Side-chain changes in a nanobody against a ferric uptake regulator

A surface rich in carboxylates is difficult to cover, because each acidic group that loses water needs a new polar partner, while the hydrocarbon around it needs a close fit. This was the problem posed by a largely helical site on the ferric uptake regulation protein from Bacillota, where aspartates and glutamates lay among aliphatic and aromatic side chains.

Target sequence: MSISKEKFKEMLKEKGLKVTNQRLLVLEVLADHRDRHMTAEDIYDLVKEDYPEIGLATIYRTVQLLLEMQLVDRINLDDGCVRYEIGEFFDGEERHHHHHHLICKTCGKVLPFKDDLLDELERHIEDATGFHVLDHELKFYGQCKECLERQNSTEKHVEV

Starting nanobody sequence: EVQLVESGGGVVQPGGSLRLSCAASGFDFDDYGMSWVRQAPGKGPEWVSYIYLFGELTRYADSVKGRFTISRDNSKNTLYLQMNSLRPEDTALYYCAKPDDGGGPESFDLSSQGTLVTVSS

In silico complex, binder last:
Amino acid sequence: MSISKEKFKEMLKEKGLKVTNQRLLVLEVLADHRDRHMTAEDIYDLVKEDYPEIGLATIYRTVQLLLEMQLVDRINLDDGCVRYEIGEFFDGEERHHHHHHLICKTCGKVLPFKDDLLDELERHIEDATGFHVLDHELKFYGQCKECLERQNSTEKHVEV
Amino acid sequence: EVQLVESGGGVVQPGGSLRLSCAASGFDFDDYGMSWVRQAPGKGPEWVSYIYLFGELTRYADSVKGRFTISRDNSKNTLYLQMNSLRPEDTALYYCAKPDDGGGPESFDLSSQGTLVTVSS
Repeated sequence: MSISKEKFKEMLKEKGLKVTNQRLLVLEVLADHRDRHMTAEDIYDLVKEDYPEIGLATIYRTVQLLLEMQLVDRINLDDGCVRYEIGEFFDGEERHHHHHHLICKTCGKVLPFKDDLLDELERHIEDATGFHVLDHELKFYGQCKECLERQNSTEKHVEV
Repeated sequence: EVQLVESGGGVVQPGGSLRLSCAASGFDFDDYGMSWVRQAPGKGPEWVSYIYLFGELTRYADSVKGRFTISRDNSKNTLYLQMNSLRPEDTALYYCAKPDDGGGPESFDLSSQGTLVTVSS
């Protein structure tokens, strides 16, 4: 998966958007901090160090625009804060709003997850009920591979 | 295999300037922010500067703010450090570094040979 400035410029143009500095800056912050899910205030704090003339309201409007164009995705961790991440366009897949997140309860890491099984579930729901599914959100809470491996090594080493 | 090759070091008088280059290969350079790190004789590594993957956002250690400028040319897979108003305490071996996965501007792994900068009368 490649994350390049030229690809983002191309994607902005494909969506009918002008290539502006604030749009590229927001995308750059999110792309450089891919393992971090950031609030608009977090993005603003990072951008203002280099571009103090850009205000928080500009960041909000920019994030909202990029979200509407599906270049940025929203995540809600049920803590009252809305967070954002770079969109999944780089995989070349058709754009559907399938946001799957794996949340490690030990270290707090949030991992993306995609699976075709949910498309089949949506079809089954429509067949059984007539309800037309437009979108869904799915969050799983557990332990990431790294935390589990650390725990297993500790347990094998301890005699008690 | 990740390879980082620094160049542009040398001997310069206090107040002078140098421009360091770092040629990158073996990974997708455009996907990563990049750091400059230096190691003065007898001291541990010191982070100097970081640049985001598009080159529009930068960070600097307080000791070099206003004097050093980090930049990158993604079409050439090259990282740069323009060093102005050089001081004797800038004397060090300078390395470029790619961050570890999940690391930030302060996370780095020194795998290259570096380029020596000597600032002296």

All structures, and every gain, loss or lack of effect described here, were estimated by computation and not measured. Residues were numbered sequentially along each chain, without an antibody numbering scheme. Each variant was compared with the reference, meaning the best design up to that point, which was initially the starting nanobody.

1. The binder change Y52S was computed to be strongly unfavorable. In the reference, Y52 lay against target E28, V29, D32 and H33 and formed a hydrogen bond with H33. With serine, the nanobody could not be placed reliably on the target. Serine retained a hydroxyl but had neither the reach nor the surface of the ring, which probably accounted for the loss.

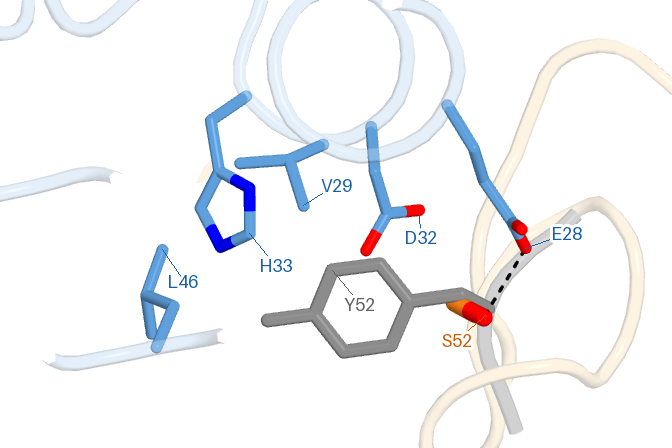
Binder change Y52S, with the old side chain in gray, the new one in orange, and target E28, V29, D32, H33 and L46 in blue. Only one of the repeated predictions is pictured each time, with dashes for its possible hydrogen bonds; the description keeps to bonds found in a majority of the models.

2. With Y52G in the binder, predicted binding was much weaker. Glycine left no side chain to cover target E28, V29, D32 and H33, and no dependable model of the complex emerged. Added backbone flexibility may have compounded the loss of packing.

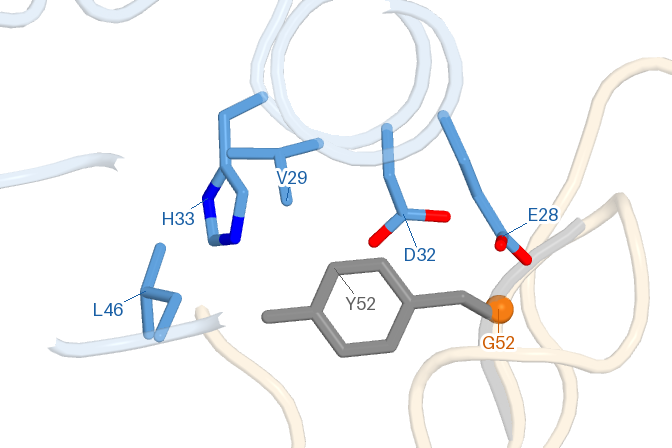
Y52G overlaid on the reference pose, near target E28, V29, D32, H33 and L46.

3. The Y52K variant ranked far lower than the reference. Lysine could in principle have paired with target E28 or D32, both neighbors of the tyrosine, but the binding geometry was left uncertain. A flexible, positively charged chain was apparently no substitute for a flat ring, even between acidic residues.

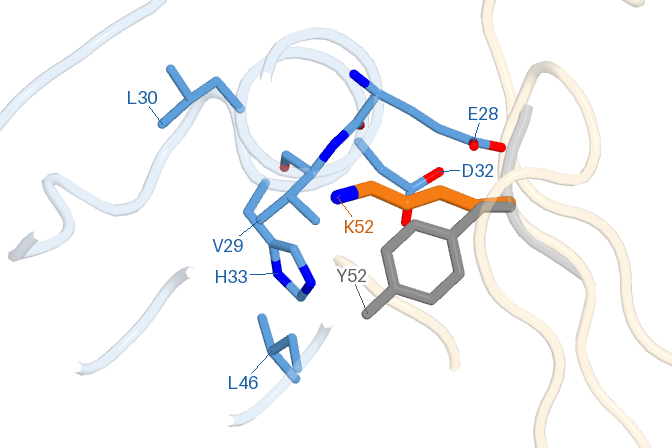
Y52K overlaid on the reference pose, near target E28, V29, L30, D32 and H33.

4. Computed binding went down sharply with the binder change G55K. The glycine backbone had formed a hydrogen bond with target E28, whereas the variant had no well-defined bound position. Glycine can adopt backbone angles and fit spaces that other residues cannot, so lysine may have distorted or crowded the loop at this carboxylate.

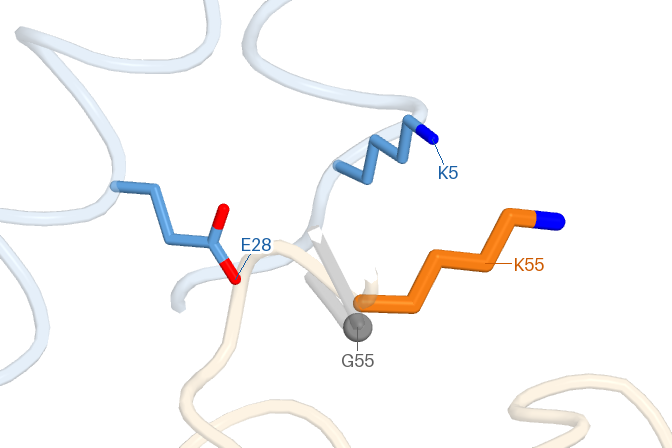
G55K overlaid on the reference pose, with target K5 and E28.

5. The F54W variant was predicted to bind much better and became the reference. Like phenylalanine, tryptophan rested against target S4, K5, F8, L27 and E28 and kept a backbone hydrogen bond to E28. Elsewhere, binder L57 lost its packing against target E28. Since position 54 had the same partners as before, the contacts alone did not explain the gain, although the larger indole may have filled this partly hydrophobic patch more completely.

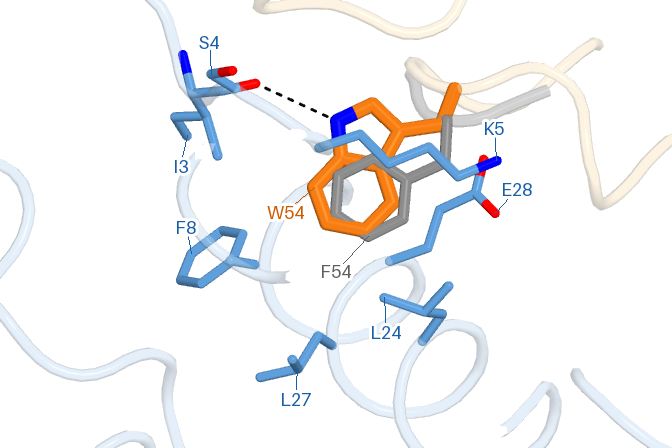
F54W among target I3, S4, K5, F8, L24, L27 and E28.

6. Adding G102W to the binder left predicted binding essentially unchanged. Glycine had only grazed target D35, while tryptophan lay against target L111, and binder E56 gained contact with target L25. The new hydrophobic contact at L111 was outside the main site and seemed to bring no net benefit. The change was not kept.

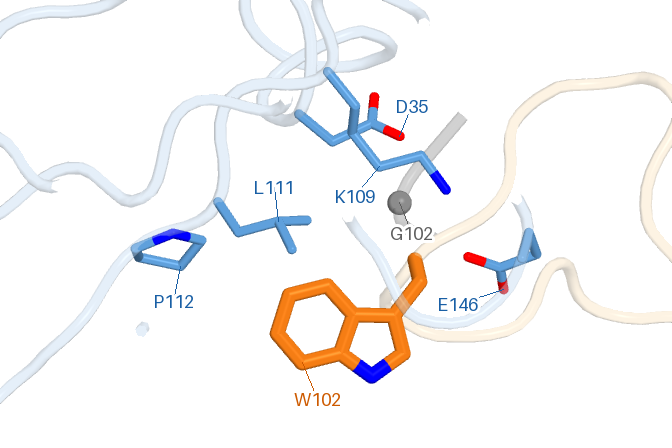
G102W, with the earlier binder overlaid on the new pose, near target D35, K109, L111, P112 and E146.

7. The L53F variant was predicted to bind far worse. Binder L53 had fitted among target I3, E28, A31 and D32, with its backbone hydrogen-bonded to D32. No trustworthy arrangement was found with phenylalanine. Both residues are hydrophobic, so the likely difficulty was the size and rigidity of the ring in a space suited to leucine.

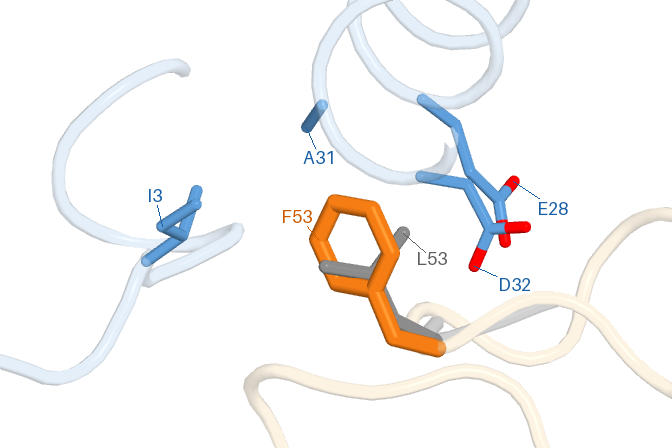
L53F overlaid on the reference pose, with target I3, E28, A31 and D32.

8. Predicted binding became much weaker with T58D. Binder T58 had formed hydrogen bonds to target D50 through both its backbone and its hydroxyl, and the variant could not be positioned with confidence. Aspartate removed the side-chain donor and would have set one negative charge beside another, a plausible cause of the decline.

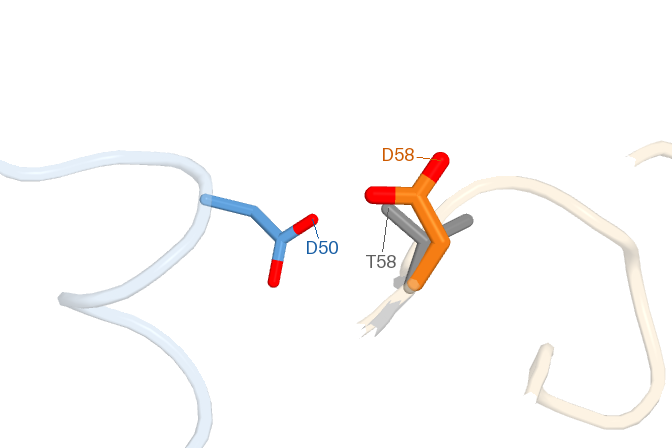
T58D overlaid on the reference pose, beside target D50.

9. Y52S, now made in the binder carrying W54, ranked lower than the reference. This time a bound arrangement was obtained, in which serine touched target E28 and formed a hydrogen bond with it. The tyrosine's contacts with target V29, D32 and H33 were gone, as was the packing of binder L57 against target Y51, although binder E56 gained contact with target L25. W54 may have held the complex together well enough to make the penalty milder than in variant 1.

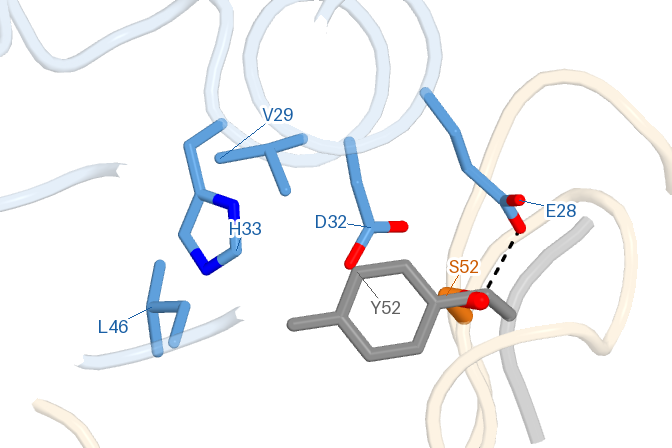
Y52S with target E28, V29, D32, H33 and L46.

10. The binder change Y52N was computed to be highly unfavorable. No reliable complex was obtained to show what replaced the tyrosine's contacts with target E28, V29, D32 and H33. Asparagine can both donate and accept hydrogen bonds, so the result suggested that polar groups alone could not make up for the ring.

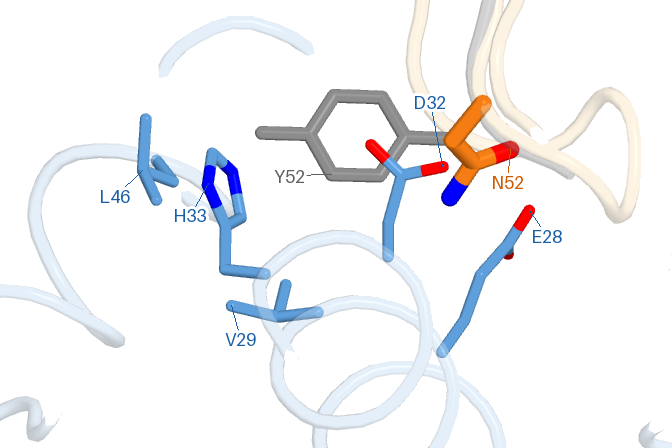
Y52N overlaid on the reference pose, near target E28, V29, D32, H33 and L46.

11. With G33Y in the binder, computed binding went down steeply. The backbone of G33 had been hydrogen-bonded to target D32, and the placement of the variant was uncertain. Binder Y50, Y52 and L53 also converged on that aspartate, so there was probably little room for a bulky side chain.

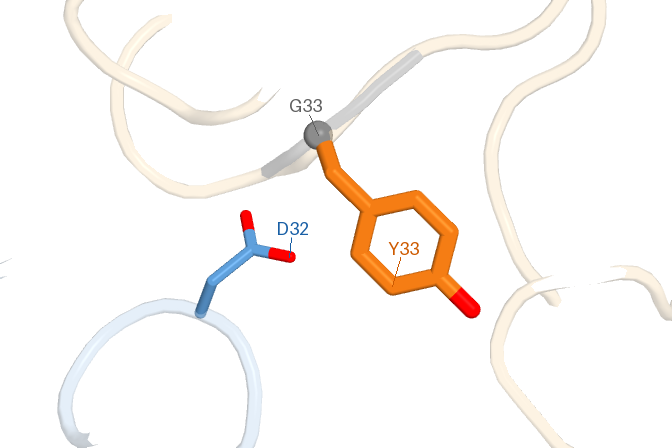
G33Y overlaid on the reference pose, beside target D32.

12. E56L made predicted binding stronger, and the binder carrying both W54 and L56 became the reference. Glutamate had formed a salt bridge with target K5 and a side-chain hydrogen bond with target Y51. Leucine gave these up and lay against target L24 and L25, keeping the packing and backbone hydrogen bond with E28 and bonding to Y51 through its backbone. Binder D31 also gained packing against target I3, and binder L57 a backbone hydrogen bond to target E28. Covering the target leucines, perhaps along with removing a negative charge next to E28, appeared to outweigh the lost salt bridge.

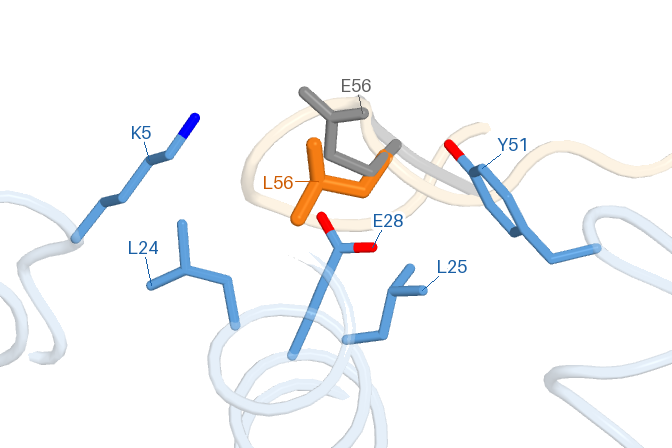
E56L with target K5, L24, L25, E28 and Y51.

13. The D31A variant ranked about level with the reference and was not carried forward. Binder D31 had touched target I3 and formed a hydrogen bond with its backbone. Alanine touched target S2 instead and retained a backbone hydrogen bond to target R34. Binder L53 and W54 also lost their contacts with I3, while binder D28 gained a hydrogen bond to S2. The contacts near the target's N terminus thus seemed able to rearrange at little cost.

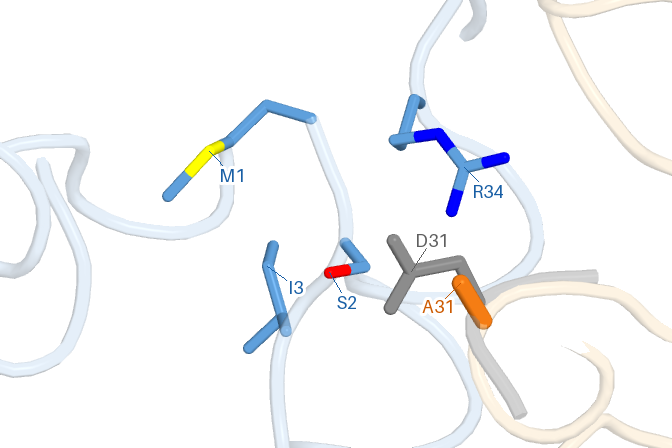
D31A with target M1, S2, I3 and R34.

14. L53Y ranked far lower than the reference. The binder leucine had sat against target I3, E28, A31 and D32, and with tyrosine the complex was poorly defined. The result matched that for phenylalanine, supporting the inference that this space did not readily accept an aromatic ring, with or without a hydroxyl.

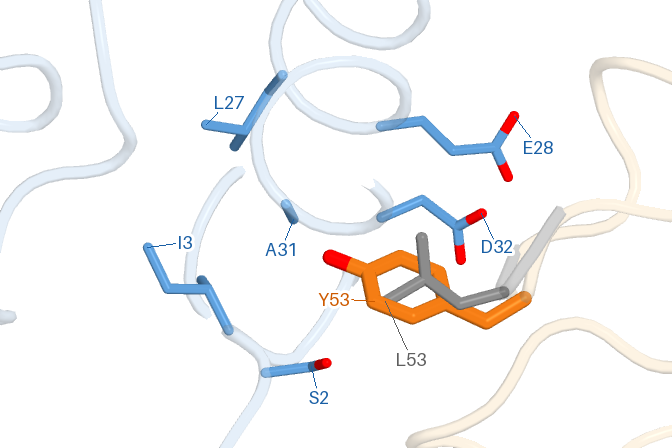
L53Y overlaid on the reference pose, near target S2, I3, L27, E28, A31 and D32.

15. The binder reversion W54F was computed to be unfavorable, so tryptophan was retained. Phenylalanine preserved the contacts with target K5, F8, L27 and E28. It lost the packing against target S4 and a hydrogen bond that W54 made to the backbone of target I3 in this reference, and binder Y52 lost contact with target V29. The indole NH, which phenylalanine lacks, may have contributed, but tryptophan had been favored in variant 5 without that bond, so its size probably mattered too.

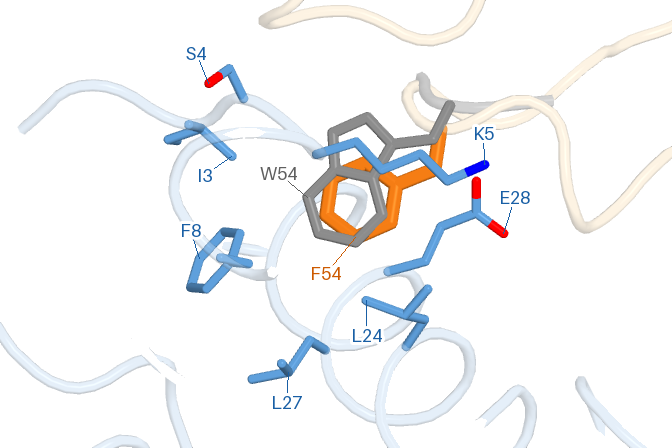
W54F among target I3, S4, K5, F8, L24, L27 and E28.

16. Y52F had no appreciable effect on computed binding, and the binder kept its tyrosine. Phenylalanine still lay against target E28, D32 and H33, but lacked the contact with V29 and the hydrogen bond to H33. Set beside the losses with serine, glycine, lysine and asparagine, this implied that the aromatic ring mattered and the hydroxyl was dispensable.

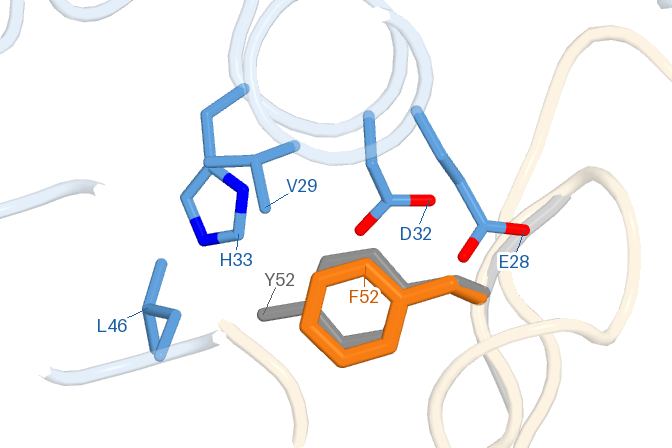
Y52F with target E28, V29, D32, H33 and L46.

17. The D30E variant was predicted to bind about as well as the reference and was not adopted. Binder D30 had made only marginal contact with target I3, whereas the longer glutamate reached target S2 and formed a hydrogen bond. At the edge of the interface, such a bond probably offered little over the bonds to water that it replaced.

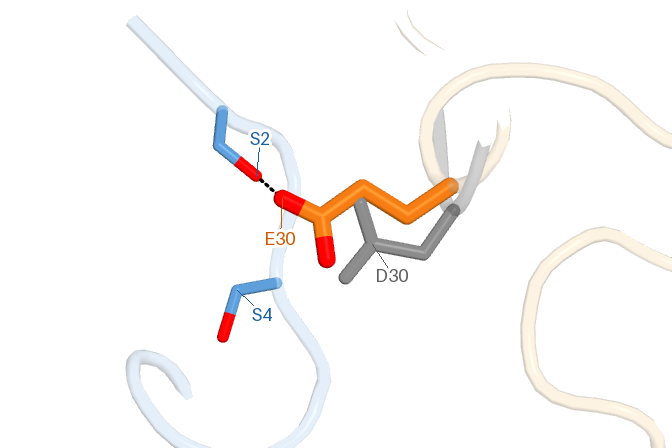
D30E with target S2 and S4.

The best design overall was variant 12, which carried F54W and E56L. It ranked far higher than the starting nanobody, and its interface was predicted with confidence.

Final nanobody sequence: EVQLVESGGGVVQPGGSLRLSCAASGFDFDDYGMSWVRQAPGKGPEWVSYIYLWGLLTRYADSVKGRFTISRDNSKNTLYLQMNSLRPEDTALYYCAKPDDGGGPESFDLSSQGTLVTVSS

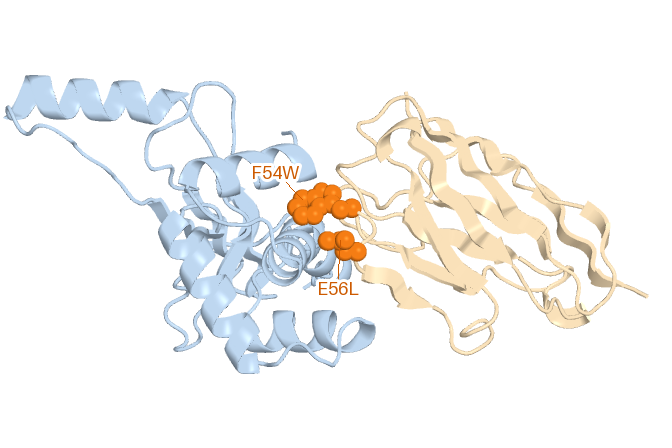
The whole final complex, with the target in pale blue, the binder in pale orange, and the side chains changed by F54W and E56L as orange spheres.

Taken together, the predictions favored a binder that covered the site's nonpolar surface with well-fitted side chains and met target E28 and D32 largely with backbone hydrogen bonds. Binder residues 52 to 59 carried most of the interface. The preferred residues were tyrosine or phenylalanine at 52, against target D32 and H33; leucine at 53, beside target I3 and A31; tryptophan at 54, against target K5, F8 and L27; and leucine at 56, against target L24 and L25. Glycine at binder positions 33 and 55 and threonine at 58 supplied hydrogen bonds to target D32, E28 and D50, respectively, and each was favored over the single alternative tried. Binder Y50 bonded to target D32, and binder R59 formed salt bridges with target E49 and D50, but neither was varied.

The predictions disfavored the non-aromatic residues tried at binder position 52, aromatic rings at 53, large side chains in place of either of those glycines, and a carboxylate at 58. Lysine at 52 or 55 was also unfavorable despite the acidic surroundings, and the peripheral changes at 30, 31 and 102 made little difference. On this target, stronger predicted binding came from fitting hydrophobic side chains to the center of the site while preserving the hydrogen bonds to its carboxylates.